User: The target is a carrier domain-containing protein from the Terrabacteria group; the sequence may be one domain of it.
Target sequence: MTTINEDVFKIVAQVAKKKSEDLNLETRLAEDLMLKSMSKIELAALLENKFNITISNFEIRLPKNIKEIIELVQSKIK
Starting antibody Fv, with VH called HC and VL called LC: VH: EVQLQQSGAELVRPGALVKLSCKASGFTLTSYVMHWVKQRPEQGLEWIGWIYAGMGKTIYDPRFRGKASITADTSSNTAYLQLSSLTSEDAAVYYCATQDTQGRITLEYWGQGTTLTVSA VL: DIQMTQSPSSLFASLGGKVTITCKASQDIENELAWFQHKPGKGPRLLIHYASKLQPGIPSRFSGSGSGRDYSFSISNLEPEDIATYYCLQNEDDYTFGGGTKLEIK

Structure prediction before any mutation:
């Protein structure tokens, strides 16, 4: 059994082509990972599939760092 | 069918507070983002901020922090813009505009505007 | 924050002619740019989103193009109803309008 945090780190690492151990809660999506709009679409799709949730185009653009991605996912699971 | 109906013109004194309204029809505020935009003839259009009632989140342009407060009442499907400590610089036409969260289209539907006049 | 520089601030043009307006962003905005028409007494009207995608009901004589930091908007076959102020808007990081272009037709 994995935590939401562990699953999000793995997914972000996959999209950013990084190792999950190189990431932390403060890692910024644009400035540190250089994620572009197309990568955010992929990120949304992977998160939706993993957690069985729906994330709109507007919503996936709101998080600035990994902590905020986790918060978005948590808000959708309830 | 989407419509945004804004409240009527306001004449207020310097230092006062005003609350402008924008009633939505044809959609539910919890599924859309409501923006507020200021227009002065010499300054053009200025984005104030948005509210996403579906997530309880509000964002402001830094220039309007402490000046503007954006709220929504989902039961009446109405968004509000509150402006405090009014000065002549706040005299403008204020627009609400909406954005569907599902697509890529931004500020697709606009209200008719509310004229705010500030005089002693 | 992303700054938008819109040029020119005003234009005079002839009926049937063509005008081009530009917007330059302070950073790459990945085509997250819209164009609006604003006439006195009315709310602004969305013409184009995502740099080049024309809204339903907008005549094809309006067009947009560009990428990265540099974007253009053109009106061909100018008509009297095109007298307005035009604005770009970036929506990559928050929202920033360009300074506007006032179009007058002789």
């Amino acid at each position: 059994m994995t935590t939401i945090n562990e699953d999000v780190f793995k997914i972000v690492a996959q999209v950013a082509k990084k190792k999950s151990e190189d990431l932390n809660l403060e890692t910024r999506l644009a400035e540190d990972l250089m994620l572009k709009s197309m990568s955010k679409i992929e990120l949304a799709a992977l998160l939706e599939n993993k957690f069985n949730i729906t994330i709109s185009n507007f919503e996936i653009r709101l998080p600035k760092n990994i902590k905020e991605i986790i918060e978005l996912v948590q808000s959708k699971i309830k | 069918e989407v419509q945004l109906q804004q409240s009527g013109a306001e004449l207020v004194r310097p230092g006062a507070l005003v609350k402008l309204s924008c009633k939505a029809s044809g959609f539910t505020l919890t599924s859309y983002v409501m923006h507020w935009v200021k227009q002065r003839p010499e300054q053009g259009l200025e984005w104030i901020g948005w509210i996403y009632a579906g997530m309880g989140k509000t964002i402001y342009d830094p220039r309007f922090r402490g000046k503007a407060s954006i709220t929504a009442d989902t039961s009446s499907n109405t968004a509000y813009l509150q402006l405090s400590s009014l000065t002549s610089e706040d005299a403008a036409v204020y627009y609400c505009a909406t954005q569907d969260t599902q697509g890529r289209i931004t500020l697709e539907y606009w209200g008719q505007g509310t004229t705010l006049t500030v005089s002693a | 924050d992303i700054q938008m520089t819109q040029s020119p601030s005003s234009l005079f043009a002839s009926l049937g002619g063509k005008v081009t307006i530009t917007c330059k962003a302070s950073q790459d905005i990945e085509n997250e740019l819209a164009w609006f028409q604003h006439k006195p007494g009315k709310g602004p009207r969305l013409l184009i989103h995502y740099a080049s995608k024309l809204q339903p009901g907008i005549p094809s004589r309006f067009s947009g193009s560009g990428s990265g930091r540099d974007y253009s908007f053109s009106i061909s076959n100018l008509e009297p109803e095109d007298i307005a102020t035009y604005y770009c808007l970036q929506n990559e990081d928050d929202y920033t309008f360009g300074g506007g272009t006032k179009l007058e037709i002789k």
Every structure and every binding outcome here is inferred by computation, and nothing has been measured. Residues are numbered sequentially along each chain. The starting antibody is the first reference. The first candidate carries two light-chain mutations, p.Glu30Val in CDR-L1 and p.Glu92Phe in CDR-L3. How does it fare?

Advisor: It is predicted to bind far more weakly, so the reference stays as it is. In the reference, LC Glu30 sits against target Lys36 and Ser37, and its side chain hydrogen-bonds to both the backbone and the side chain of Ser37. LC Glu92 forms a salt bridge with target Arg61, and its backbone also hydrogen-bonds there. The candidate's binding pose is too uncertain to read new contacts from. A likely reason is that Val and Phe remove two negative charges that face a basic part of the target, though the pair can't be separated.

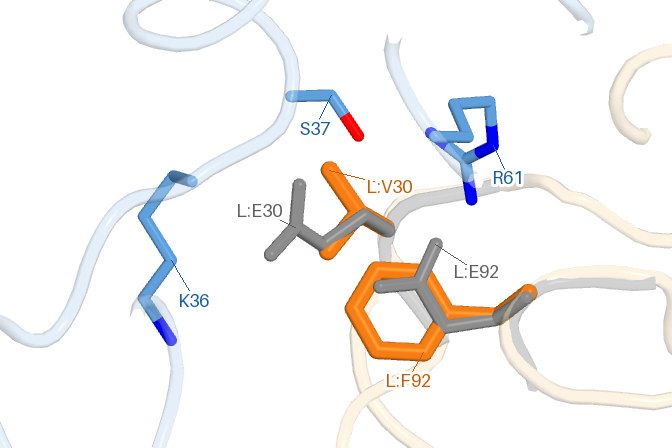
LC p.Glu30Val and p.Glu92Phe laid onto the earlier design's pose, near target Lys36, Ser37 and Arg61, with old side chains gray, new ones orange and target residues blue. Throughout, dashed lines are the polar contacts of just the one model drawn; the description keeps to bonds found in a majority of the models.

User: Next comes a candidate with HC p.Tyr52Phe in CDR-H2, LC p.Glu30Asp in CDR-L1 and LC p.Asn91Ser in CDR-L3. What is expected?

Advisor: This one ranks lower, and none of its mutations is kept. HC Tyr52 lies against target Phe58 and Glu59 and hydrogen-bonds to Glu59. LC Glu30 has the Lys36 and Ser37 contacts already described, while LC Asn91 only just reaches Arg61. The model gives no trustworthy placement for the replacements. Phe keeps the aromatic ring but can't form Tyr's side-chain hydrogen bond, which may contribute to the drop. The shorter acid at LC 30 could matter too, and this candidate doesn't tell them apart.

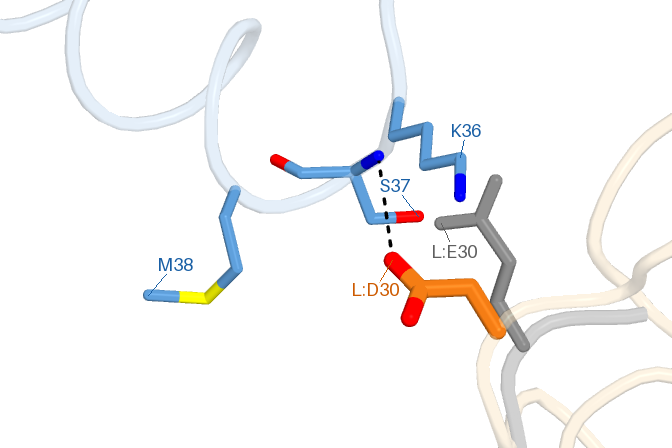
LC p.Glu30Asp, shown with target Lys36, Ser37 and Met38.

User: Now two heavy-chain mutations: p.Gly56Asp in CDR-H2 and p.Ile105Leu in CDR-H3. Neither original residue has a steady contact with the target. Do they change anything?

Advisor: Together they are predicted to boost binding, and both are carried forward into a new reference. HC Leu105 now rests on target Asn57, Phe58 and Arg61, where Ile105 had no lasting contact. HC Gln102 also gains contact with Ser56, while LC Glu32 keeps its salt bridge to Arg61 but loses its packing there. HC Asp56 still touches nothing steadily. The new hydrophobic contact with Phe58 probably helps, but p.Gly56Asp wasn't tested separately, so its share is unknown.

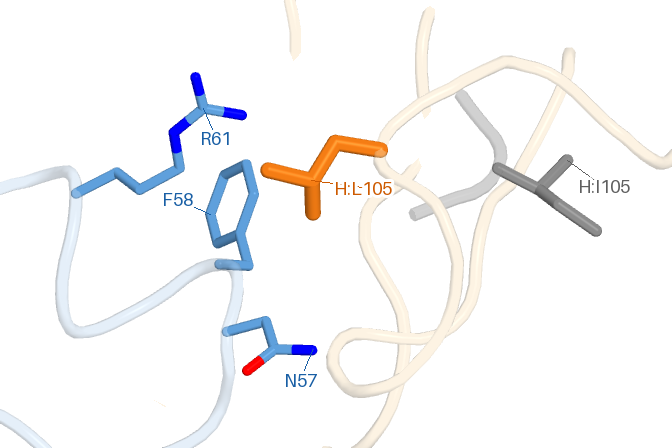
HC p.Ile105Leu, shown with target Asn57, Phe58 and Arg61.

User: Against that updated reference, take HC p.Gln102Leu in CDR-H3 with LC p.Tyr95Val in CDR-L3. Where does the candidate land?

Advisor: It ranks lower, so both positions revert. HC Gln102 packs against target Ser56, and its backbone hydrogen-bonds to Asn57. With Leu there, both contacts vanish. Nearby, HC Thr101 loses its backbone pairing with Asn57, and HC Leu105 no longer packs on that residue. LC Tyr95 had only a marginal contact with Phe58, and Val95 has no steady one. Leu's greasy side chain may be a poor match for polar Ser56, although the LC mutation could share the blame.

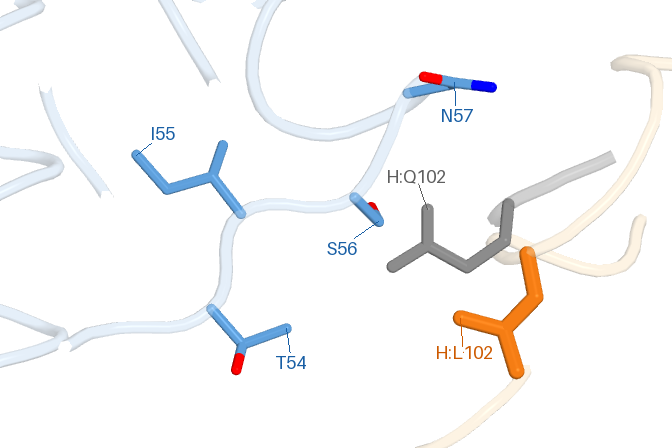
HC p.Gln102Leu, shown with target Thr54, Ile55, Ser56 and Asn57.

User: What if HC p.Gln102Leu is instead paired with HC p.Tyr52Trp in CDR-H2?

Advisor: The pair is predicted to diminish binding strongly, and the reference is unchanged. Tyr52 still supplies packing on target Phe58 and Glu59 plus the hydrogen bond to Glu59, and Gln102 still supplies its Ser56 and Asn57 contacts. No dependable pose emerges for the double mutant. Trp is aromatic like Tyr but bulkier, so it may not fit the same space. The result can't be assigned to either mutation alone.

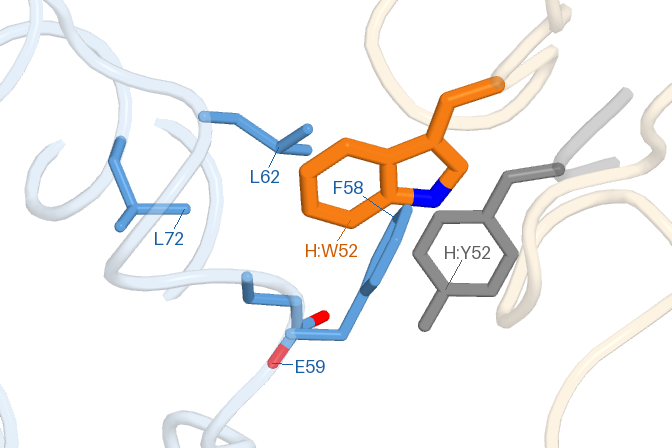
HC p.Tyr52Trp, shown with target Phe58, Glu59, Leu62 and Leu72.

User: The following candidate has three mutations: HC p.Val33Leu in CDR-H1, HC p.Gly103Ser in CDR-H3 and LC p.Glu30Gln in CDR-L1. How does that combination do?

Advisor: It falls far below the reference, and all three are dropped. HC Val33 packs on target Phe58, and HC Gly103 makes only a fleeting contact with Asn57. LC Glu30 lies on Lys36 and hydrogen-bonds to the backbone of Ser37. The model is unsure how the candidate docks, so its contacts are unknown. Gln is close to Glu in size but lacks the charge, which could weaken the match to Lys36. The larger Leu and Ser side chains are equally open suspects.

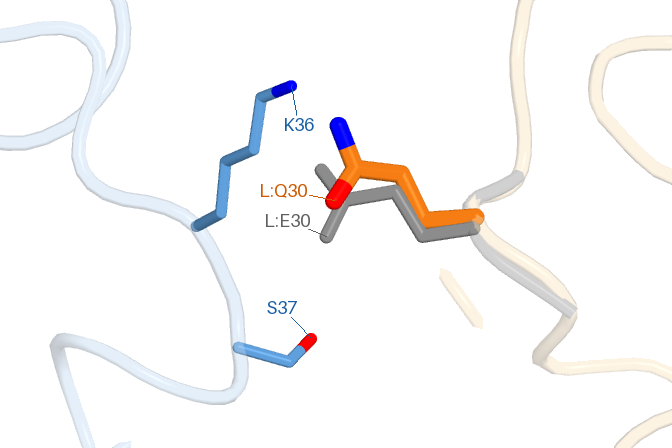
LC p.Glu30Gln laid onto the earlier design's pose, near target Lys36 and Ser37.

User: Consider HC p.Thr101Gly in CDR-H3 together with LC p.Glu32Pro in CDR-L1. What happens?

Advisor: Predicted binding is much weaker, and neither mutation is retained. HC Thr101 packs on target Phe58, and its backbone hydrogen-bonds to Ser56, Asn57 and Phe58. LC Glu32 forms a salt bridge with Arg61. What replaces these contacts is unclear, since the modelled pose is not reliable. Gly has no side chain to cover Phe58, and Pro has no charge to offer Arg61, so either loss could plausibly contribute.

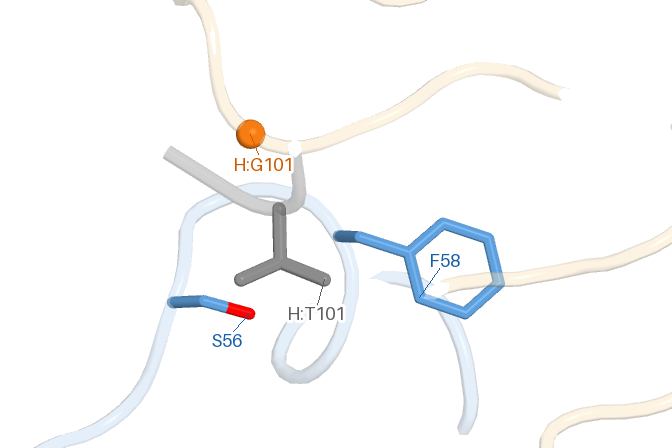
HC p.Thr101Gly, shown with target Ser56 and Phe58.

User: The next candidate combines HC p.Tyr52Phe with LC p.Glu32Arg and LC p.Glu92Val. How does it compare?

Advisor: It is another that ranks far lower, leaving the reference in place. Before the change, Tyr52 packs on target Phe58 and Glu59 and hydrogen-bonds to Glu59, while LC Glu32 and Glu92 both form salt bridges with Arg61. Afterwards, the model can't place the interface with confidence. The likeliest trouble is charge: an Arg at LC 32 would face target Arg61, and like charges repel. The other two mutations may add to the loss.

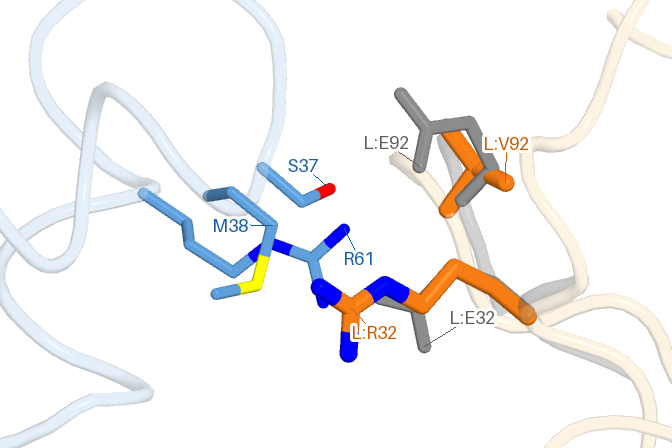
LC p.Glu32Arg and p.Glu92Val laid onto the earlier design's pose, near target Ser37, Met38 and Arg61.

User: And HC p.Gln102Leu with LC p.Glu30Arg?

Advisor: That candidate is predicted to bind much more weakly, so the reference holds. Gln102 gives up a position that touches target Ser56 and hydrogen-bonds through its backbone to Asn57. Glu30 gives up one that packs on Lys36 and hydrogen-bonds to the Ser37 backbone. There is no firm pose to show what Leu and Arg do instead. Arg brings a positive charge towards Lys36, a probable clash of like charges, but Leu102 is present as well.

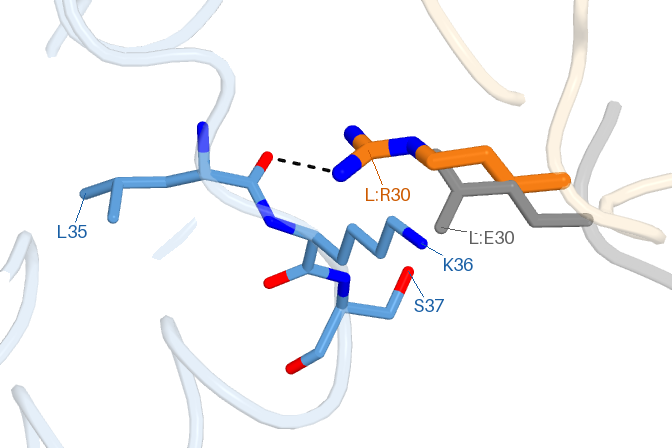
LC p.Glu30Arg, shown with target Leu35, Lys36 and Ser37.

User: Two light-chain mutations now: p.Glu32Asp in CDR-L1 and p.Glu92Gln in CDR-L3. Both original residues form salt bridges with target Arg61. What is the effect?

Advisor: The pair ranks higher, and both mutations join the reference. LC Asp32 keeps the salt bridge with Arg61. LC Gln92 loses its own and is left with only slight contact with Ser37 and Arg61. One acid facing Arg61 may therefore be enough, with a neutral polar residue tolerated beside it. The contacts alone don't show why the result is an improvement, or which mutation drives it.

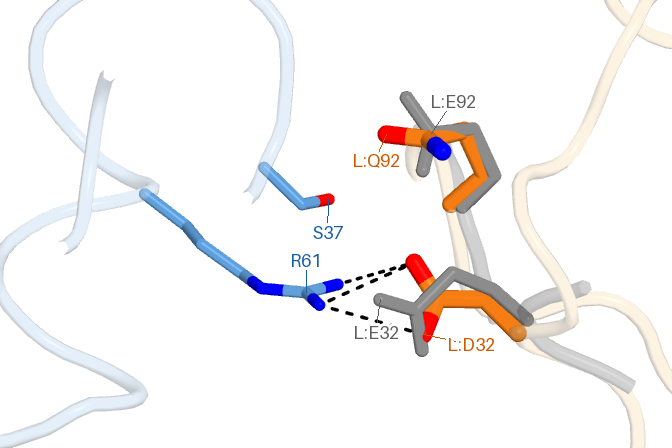
LC p.Glu32Asp and p.Glu92Gln, shown with target Ser37 and Arg61.

User: From that new reference, try HC p.Ser31Asp in CDR-H1, HC p.Gly54Pro in CDR-H2 and HC p.Gly103Thr in CDR-H3. None of the three original residues holds a steady target contact. Does the candidate gain or lose?

Advisor: It loses heavily in the predicted ranking, and the reference is untouched. As no direct contact is being replaced, the interface offers no explanation, and the candidate's own pose is uncertain. One possibility is an indirect effect on loop shape, because Pro is rigid and Thr is bulkier than Gly. Which of the three matters can't be told from this candidate.

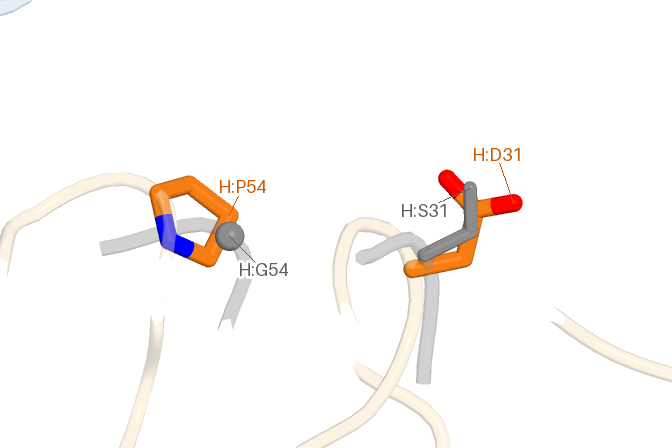
HC p.Ser31Asp and p.Gly54Pro, with no target residue close enough to be drawn.

User: Next are HC p.Ala53Leu in CDR-H2, HC p.Leu107Ile in CDR-H3 and LC p.Asn91Tyr in CDR-L3. What do the predictions say?

Advisor: They say the candidate binds more tightly, and all three mutations are carried forward. The contacts hardly account for it. HC Leu53 and Ile107 have no steady target contact, just like the residues they replace. LC Tyr91 keeps the backbone hydrogen bond to target Arg61 that Asn91 already made. HC Gln99 even loses its packing on Phe58. The gain belongs to the trio, and its source remains open.

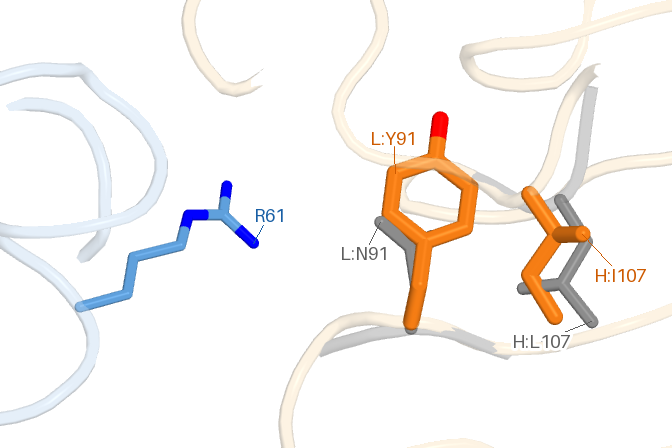
LC p.Asn91Tyr and HC p.Leu107Ile, shown with target Arg61.

User: With those in the reference, what do HC p.Val33Ser in CDR-H1 and LC p.Asp93Asn in CDR-L3 do?

Advisor: They are predicted to diminish binding sharply, so neither stays. HC Ser33 still touches target Phe58, as Val33 did. LC Asp93 forms a salt bridge with Lys64, which Asn93 reduces to a hydrogen bond. HC Gln99 regains contact with Phe58, but HC Thr101 loses its backbone pairing with Asn57 and Phe58, and HC Gln102 loses its backbone bond to Asn57. Losing the negative charge opposite Lys64 is a plausible part of the drop, alongside the less hydrophobic Ser.

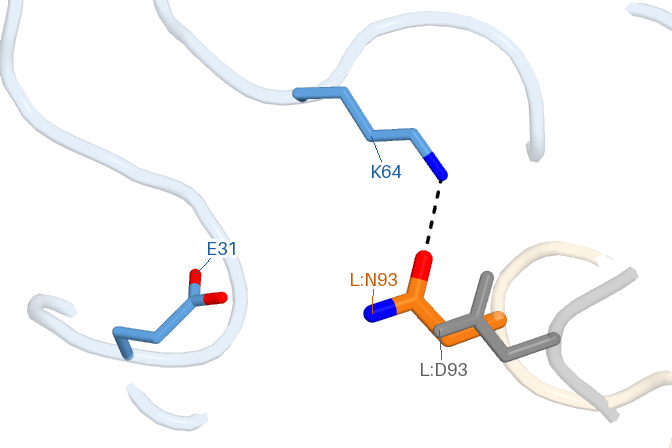
LC p.Asp93Asn, shown with target Glu31 and Lys64.

User: How about HC p.Thr28Ser and HC p.Ser31Asp, both in CDR-H1?

Advisor: Predicted binding is essentially unchanged, and the reference is kept. Neither position has a steady target contact before or after, which fits the flat result. It also suggests that Asp31 was not the main problem when it appeared with Pro54 and Thr103.

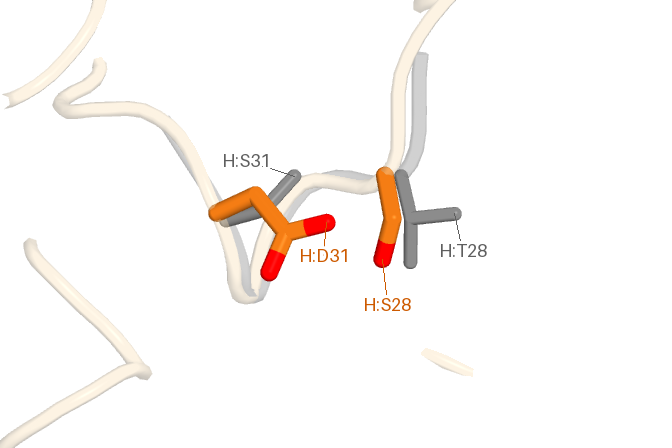
HC p.Thr28Ser and p.Ser31Asp, with no target residue close enough to be drawn.

User: Then LC p.Glu30Asp again, this time with LC p.Tyr91Ala in CDR-L3?

Advisor: This candidate ranks lower, and both mutations are set aside. Yet the listed contacts are the same. Asp30 still packs on target Lys36 and hydrogen-bonds to the backbone and side chain of Ser37, and Ala91 keeps the backbone hydrogen bond to Arg61. The contacts therefore don't explain the decline. Ala is much smaller than Tyr, so lost bulk at LC 91 may matter, but that is only a guess.

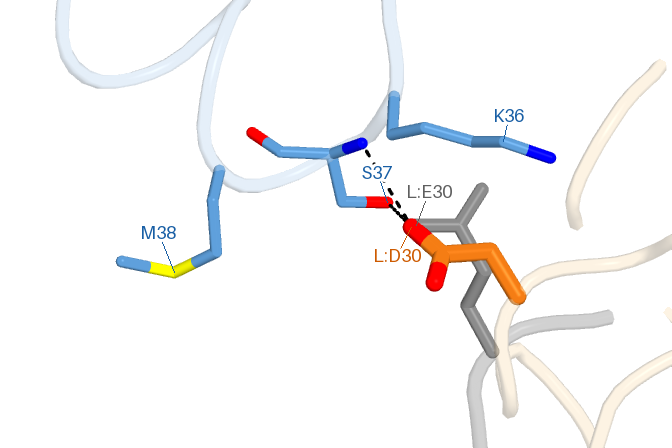
LC p.Glu30Asp, shown with target Lys36, Ser37 and Met38.

User: One more heavy-chain pair: p.Trp50Met in CDR-H2 and p.Thr101Ser in CDR-H3. What is the outcome?

Advisor: The pair is predicted to bind far more weakly, and the reference stands. HC Trp50 packs on target Phe58 and Leu62, whereas Met50 reaches only Phe58. HC Ser101 keeps the backbone bond to Ser56 but loses the pairing with Asn57 and Phe58 and the packing on Phe58. HC Gln102 loses its backbone bond to Asn57. New contacts from HC Tyr52 to Leu62 and from LC Asp94 to Lys64 don't make up for this. Less hydrophobic cover over Phe58 and Leu62 is the likely cause, with the two mutations' shares unresolved.

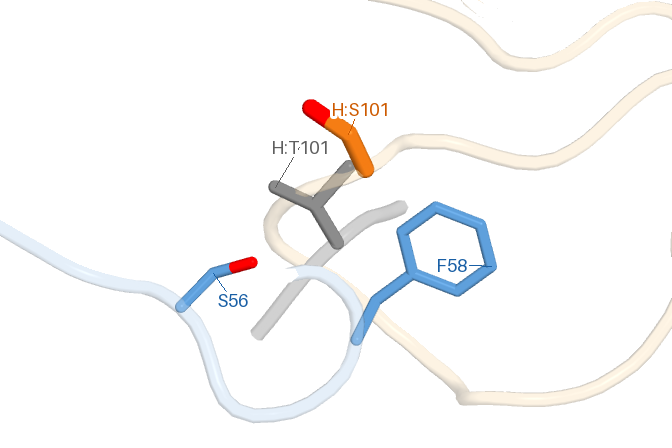
HC p.Thr101Ser, shown with target Ser56 and Phe58.

User: Which design ends up best, and what does this target want from a binder?

Advisor: The best is the reference carrying HC p.Ala53Leu, p.Gly56Asp, p.Ile105Leu and p.Leu107Ile, with LC p.Glu32Asp, p.Asn91Tyr and p.Glu92Gln. It is predicted to bind far more tightly than the starting antibody, though its modelled interface is only moderately confident.
Best design: VH: EVQLQQSGAELVRPGALVKLSCKASGFTLTSYVMHWVKQRPEQGLEWIGWIYLGMDKTIYDPRFRGKASITADTSSNTAYLQLSSLTSEDAAVYYCATQDTQGRLTIEYWGQGTTLTVSA VL: DIQMTQSPSSLFASLGGKVTITCKASQDIENDLAWFQHKPGKGPRLLIHYASKLQPGIPSRFSGSGSGRDYSFSISNLEPEDIATYYCLQYQDDYTFGGGTKLEIK

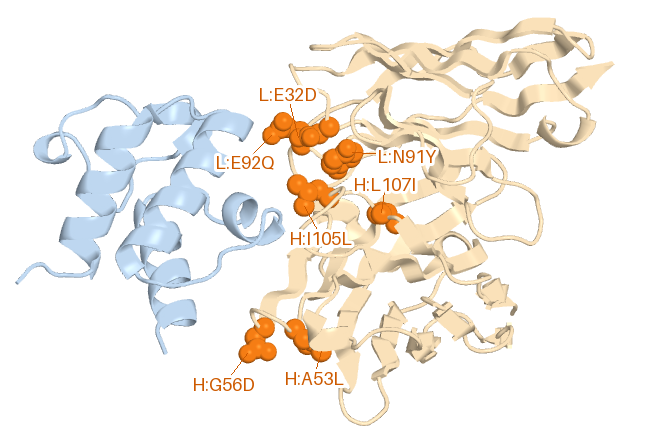
The whole final complex, with the target pale blue, the binder pale orange, and side chains that differ from the start as orange spheres.

User: And the lessons, position by position?

Advisor: The predictions favor a hydrophobic heavy-chain surface over target Phe58 and Leu62. HC Trp50, Val33 and Leu105 supply it, and HC Met55 adds packing on Glu59, Leu62 and Leu72, though position 55 was never varied. HC 52 favors Tyr, which offers both a ring and a hydrogen bond to Glu59; Phe and Trp appear only in weaker candidates. In CDR-H3, Thr101 and Gln102 line up with Ser56, Asn57 and Phe58, largely through their backbones. Gly or Ser at 101 and Leu at 102 always accompany a loss.

The light chain is favored when it brings negative charge to the target's basic residues. Glu30 serves Lys36 and Ser37, Asp32 serves Arg61, and Asp93 serves Lys64. LC Asp28 also pairs with Lys36 in the best model, but was not varied. At LC 30, even Asp appears only in lower-ranked candidates, despite keeping the same contacts in one of them. At LC 92, Gln is accepted beside Asp32, while Phe and Val occur only in losing combinations.

The predictions advise against positive charge at LC 30 or 32, loss of the acid at LC 93, and swaps that thin the cover over Phe58. They also urge caution with larger residues at HC Gly103. Most of these mutations were tested in combination, so each lesson is a leaning rather than a proven single effect.